The starting design was a 125-residue nanobody directed at an MliC family protein from Paraglaciecola, and it could not be placed on that target with confidence. All structures and outcomes described here are a structural model's predictions, plausible but untested by experiment.

Target sequence: MFRFHKKYILLIVSMVLTACGQSTEMTSEQEYYEVTYDCERGQPILVHFYKEQELAELIREGQVTELKQEPSASGYYYTNMKVSIRGKGNELTLEIGRMAAITCRAR

Starting nanobody: DVQLVESGGGLVQPGGSLRLSCAASGRTFRLAIFGWFRQAPGKAREFVVAINDKGRTKDAVSLEGRFTISRDNAKNTVYLQINSLRPEDTAVYYCASDPFGSLSDVEEESDYIYWGQGTLVTVSS

Residues are numbered sequentially along each chain, not by an antibody scheme, and belong to the nanobody unless marked as the target's. Each trial was compared with the parent sequence, the best design up to that point.

## Trial 1

P99L/I113L changed two CDR3 residues that had no defined contacts. The predicted affinity exceeded that of the starting design, and both changes were kept. L99 lay against target Y33 and F49, with a backbone hydrogen bond to target K51, while L113 met target V35, G89 and N90. The leucines may have helped seat the loop on these largely nonpolar patches.

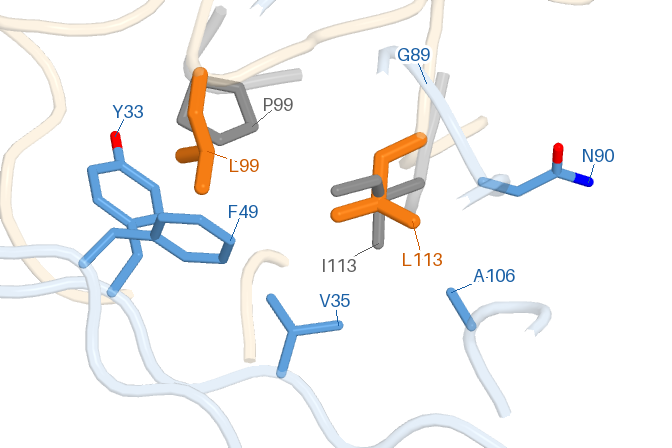
P99L/I113L near target Y33, V35, F49 and N90, with old side chains gray, new ones orange and target residues blue. Throughout, dashed lines are the polar contacts of just the one model drawn; a bond that most other predictions lack is treated as absent in the text.

## Trial 2

In R27L/F100L/D105Q, R27 had lacked a steady partner, F100 had rested on target F49, K51, Y76 and Y78, and D105 had hydrogen-bonded to target S74. Engineered into the parent sequence, the changes loosened predicted binding. The pose became uncertain, plausibly because leucine filled the aromatic site less well, although that change was not isolated.

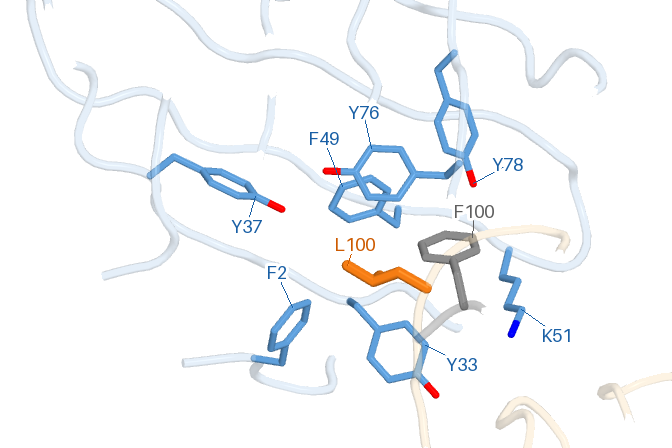
F100L with target F49, K51, Y76 and Y78.

## Trial 3

D98Y/Y114H replaced CDR3 residues that only grazed the target, D98 at G89 and Y114 at E34 and V35. The pair appeared detrimental to modelled binding. No reliable placement remained, which such faint contacts did not explain.

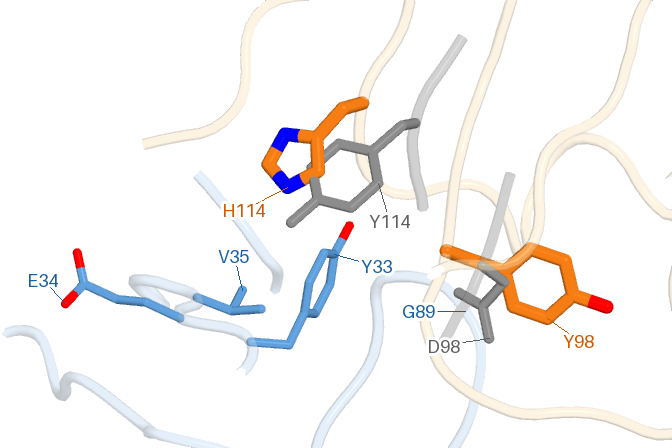
D98Y/Y114H with target Y33, E34, V35 and G89.

## Trial 4

G26K/A32L altered CDR1, where G26 had no lasting contact and A32 brushed target Y33. The computed affinity surpassed the parent's, and both changes were carried forward. K26 found no steady partner, but L32 settled against target Y33. Better coverage of that ring may have outweighed the loss of a salt bridge between R30 and target E31.

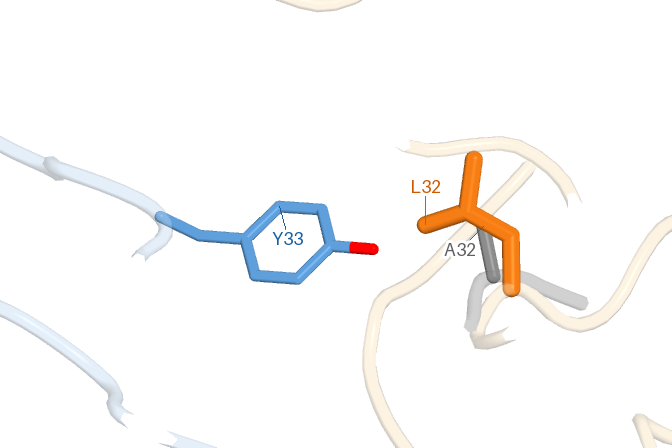
A32L beside target Y33.

## Trial 5

Before L32A/D105E/L113I, L32 touched target Y33, D105 bonded to target S74, and L113 met target V35 and N90. The changes weakened predicted binding. E105 kept the hydrogen bond, and both it and I113 added contacts. However, A32 hardly reached target Y33 and F100 left target G75, either of which could account for the decline.

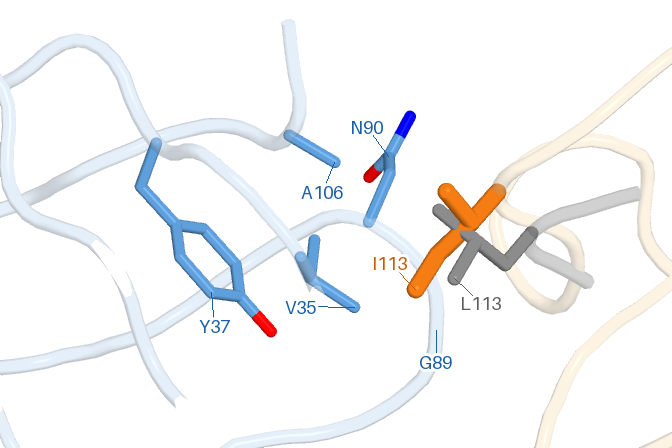
L113I with target V35, G89, N90 and A106.

## Trial 6

S102K lengthened a CDR3 side chain that skimmed target A73. It appeared inconsequential for predicted binding and was not kept. K102 only brushed target S72 and A73, suggesting a peripheral position with room for a long side chain.

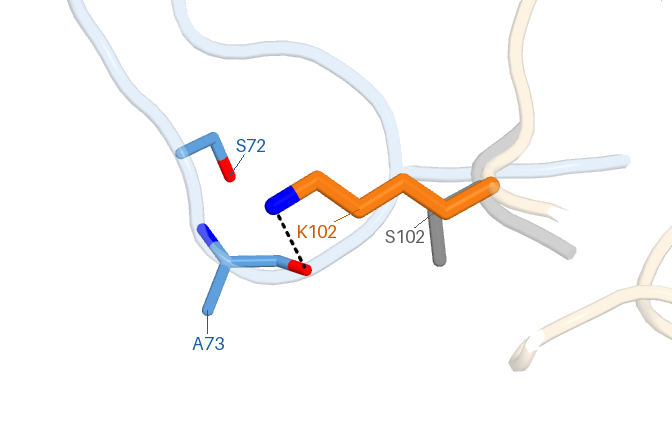
S102K near target S72 and A73.

## Trial 7

In K26G/L99P/S102G, K26 had no stable partner, L99 engaged target Y33, F49 and K51, and S102 grazed target A73. The expected affinity trailed that of the parent sequence. P99 kept the backbone bond but traded target F49 for target F2, and neither glycine made steady contact. Despite new polar contacts elsewhere, F100 lost target G75 and L113 lost target V35. The glycines may have made the loops too flexible.

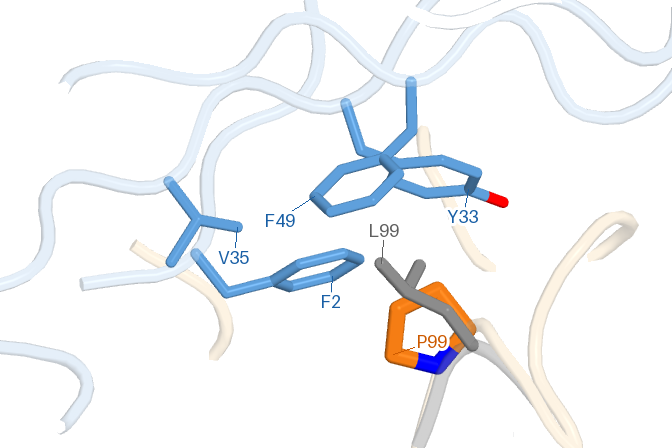
L99P with target F2, Y33, V35 and F49.

## Trial 8

L99P/L113I reverted the leucines that lay on target Y33 and F49 and on target V35 and N90, respectively. The reversion roughly preserved predicted binding, and the parent was retained. P99 still bonded to target K51, though contacts with target F49 and V35 lapsed. New links from R27 to target E31 and from S110 to target N90 may have compensated, so the leucines seemed dispensable in this background.

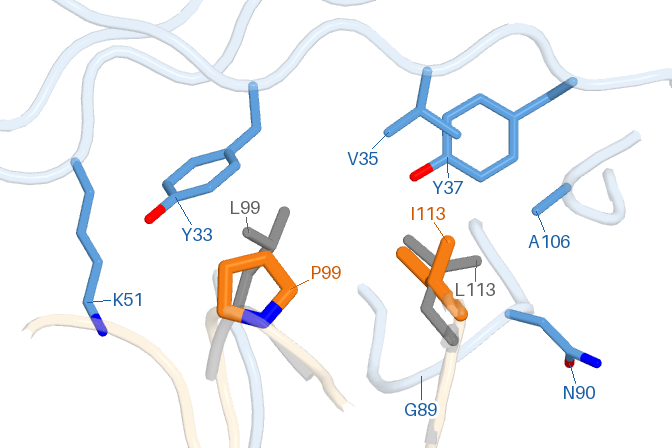
L99P/L113I with target Y33, V35, K51 and N90.

## Trial 9

L32A/D105Y replaced the leucine on target Y33 and the aspartate bonded to target S74. The pair appeared unfavorable for computed binding. A32 lost steady contact, and Y105 leaned on target A73 and S74 without the hydrogen bond. As in trial 5, reduced coverage of target Y33 was a possible cause.

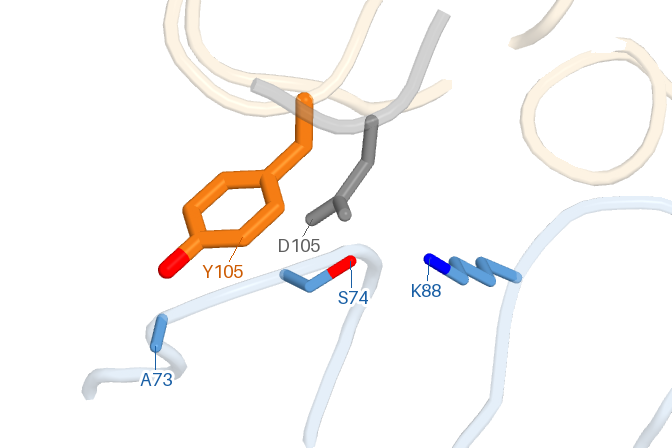
D105Y with target A73, S74 and K88.

## Trial 10

R27N/R30Q/L113V affected a light contact with target E31, a salt bridge to target E52, and packing against target V35 and N90, respectively. The predicted affinity fell far below the parent's, and the pose was no longer dependable. Removing two positive charges beside acidic residues probably contributed, as may the shorter valine.

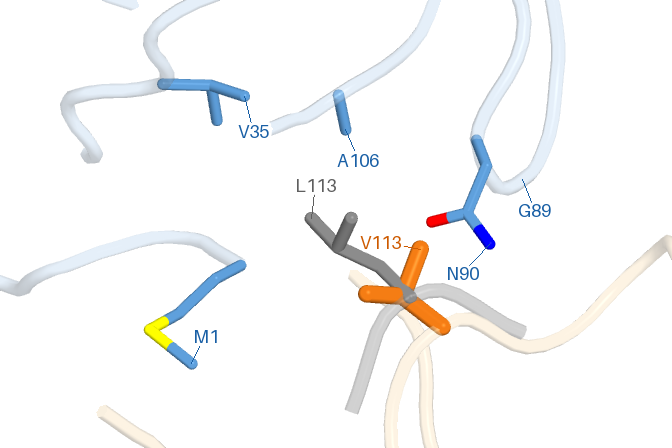
L113V with target V35, G89, N90 and A106.

## Trial 11

D111T changed a CDR3 aspartate that rested against target K88. This single change greatly tightened predicted binding and was adopted. T111 formed a backbone-to-backbone hydrogen bond with target G89, and E108 gained a salt bridge to target K88. Threonine favors an extended backbone, which may have aligned the loop for both interactions.

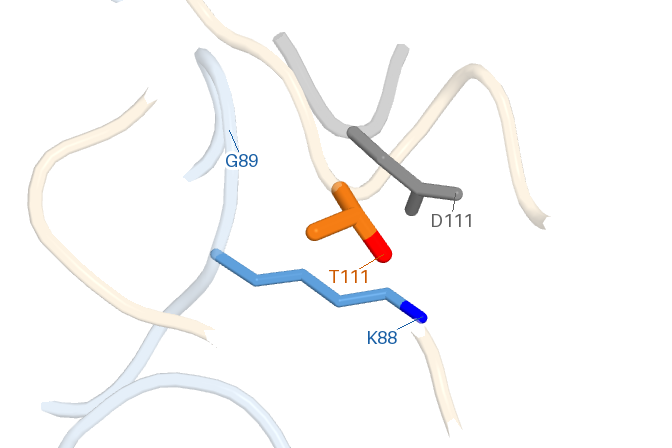
D111T with target K88 and G89.

## Trial 12

L32V/L99F/L113I replaced three leucines. L32 touched target Y33, L99 target F2, Y33, F49 and K51, and L113 target M1, F2, G89 and N90. The set appeared strongly detrimental to modelled binding. F99 and I113 kept some of their contacts, but V32, T28 and L31 all lost their hold on target Y33, suggesting that CDR1 had been displaced.

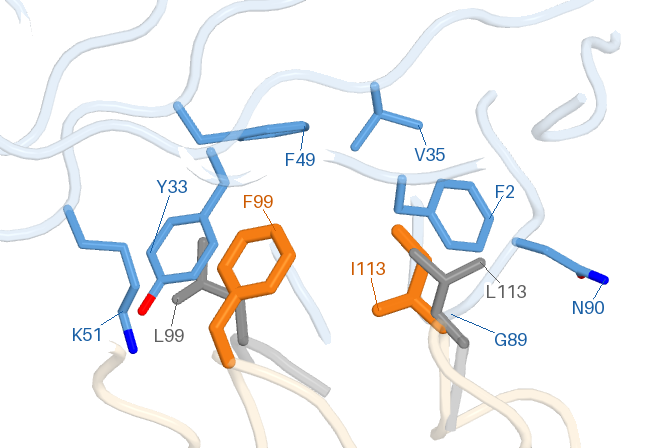
L99F/L113I with target F2, Y33, F49 and G89.

## Trial 13

T28H changed a CDR1 residue that lay against target F4 and Y33 and made a backbone hydrogen bond to the latter. The computed affinity was lower than the parent's. H28 kept the packing but bonded to target E31 instead, and V2, L99 and L113 lost contacts with the target's N-terminus. The larger ring probably shifted the fit.

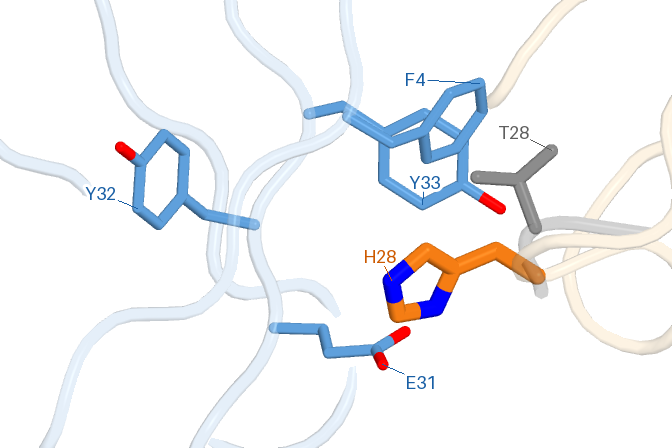
T28H with target F4, E31 and Y33.

## Trial 14

Before F100H/Y112V, F100 sat among target F49, G75, Y76 and Y78, and Y112 grazed target G89. The pair sharply loosened predicted binding. H100 still met the aromatic residues but not target G75, V112 remained marginal, and D105 lost its bond to target S74. A smaller, polar ring likely suited this site poorly, though Y112V may have contributed.

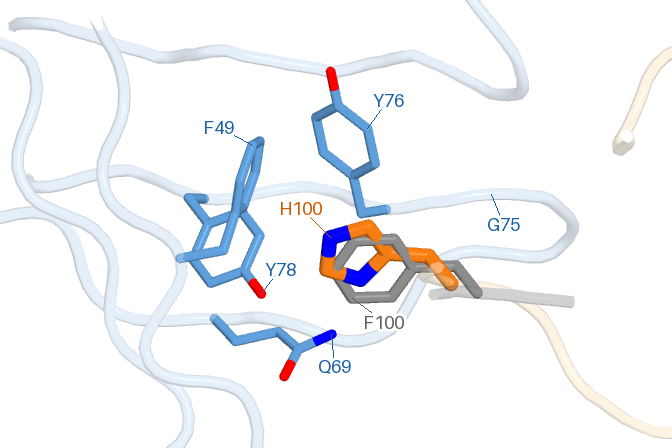
F100H with target F49, G75, Y76 and Y78.

## Trial 15

In D53E/E108L/Y112H, D53 of CDR2 and E108 had formed salt bridges with target K51 and K88, respectively, while Y112 brushed target G89. The changes appeared highly damaging to predicted binding. H112 stayed marginal and both bridges vanished, the likeliest cause. E53 kept its charge yet lost its partner, suggesting that length also mattered.

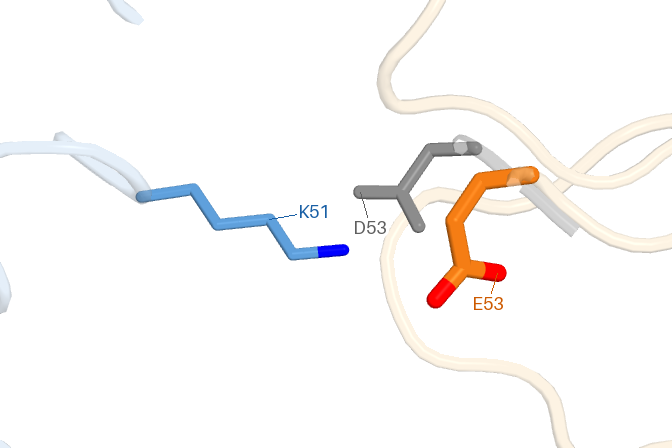
D53E with target K51.

## Trial 16

L31G/S97G trimmed L31, which lay on target Y33 and E52, and S97, which skimmed target F2. The expected affinity fell short of the parent's. G31 retained a backbone bond to target K51, and G97 made no lasting contact. The missing leucine packing probably mattered most.

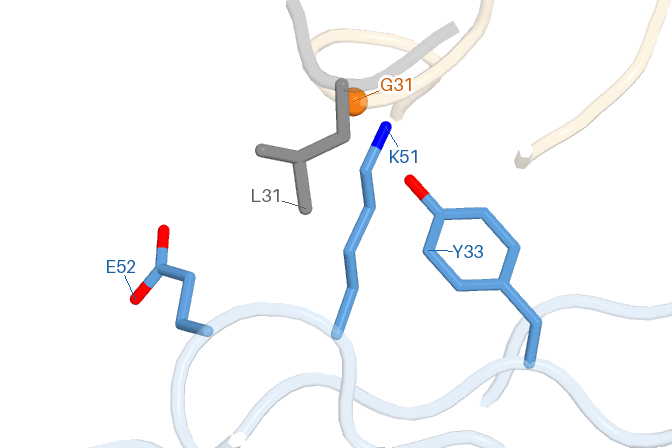
L31G with target Y33, K51 and E52.

## Trial 17

S102K/S104Y/Y114W replaced two serines that grazed target A73 and a tyrosine resting on target M1. The changes strengthened predicted binding and were kept. Y104 lay against target A73 and hydrogen-bonded to its backbone, whereas K102 and W114 made only light contacts. V2 and K26 reached target Y33 as contacts with the target's N-terminus rearranged. Since S102K alone had been neutral earlier, S104Y was a plausible but unproven source of the gain.

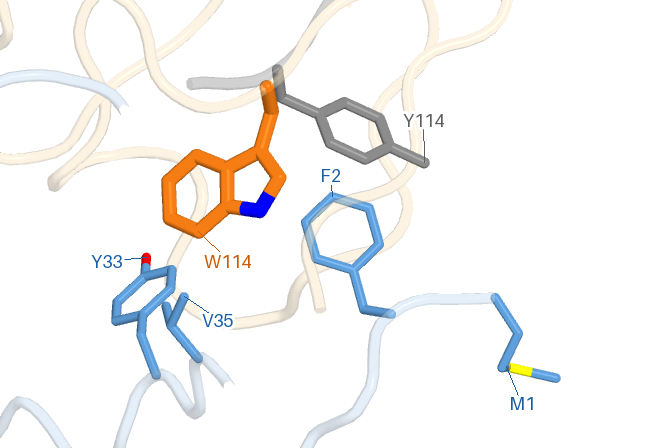
Y114W with target M1, F2, Y33 and V35.

## Final design

The best design came from trial 17 and carried G26K/A32L/P99L/S102K/S104Y/D111T/I113L/Y114W. It had a confidently modelled interface and was predicted to bind far better than the starting design.

Final nanobody: DVQLVESGGGLVQPGGSLRLSCAASKRTFRLLIFGWFRQAPGKAREFVVAINDKGRTKDAVSLEGRFTISRDNAKNTVYLQINSLRPEDTAVYYCASDLFGKLYDVEEESTYLWWGQGTLVTVSS

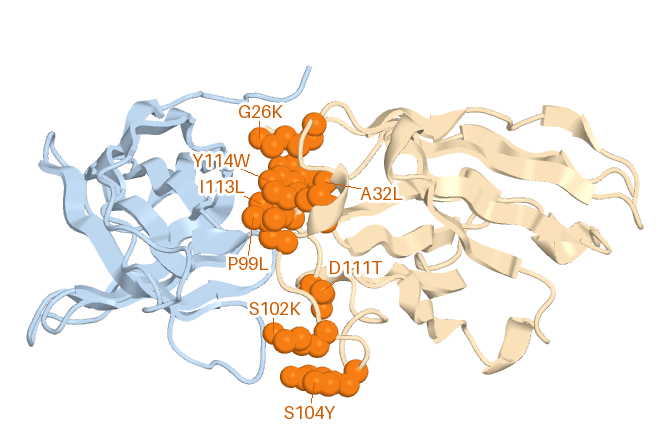
The final complex, with the target pale blue, the nanobody pale orange and side chains differing from the start as orange spheres.

The predictions favored surrounding target Y33 with a compact threonine at 28 and leucines at 31, 32 and 99, although proline at 99 was tolerated in one background. They favored phenylalanine at 100 against target F49, Y76 and Y78, and an aliphatic residue, leucine or sometimes isoleucine, at 113 near target V35 and N90.

Around these contacts, the preferred designs matched charges: R27 and R30 with target E31 and E52, and D53 and E108 with target K51 and K88. Threonine at 111 gave the clearest single gain, apparently by helping the CDR3 backbone pair with target G89. Y104 and D105 supplied hydrogen bonds to target A73 and S74.

The predictions argued against histidine at 28 and, on evidence from combined changes only, against shrinking 31 or 32, replacing the phenyl ring at 100, or disrupting the salt bridges to target E52, K51 and K88.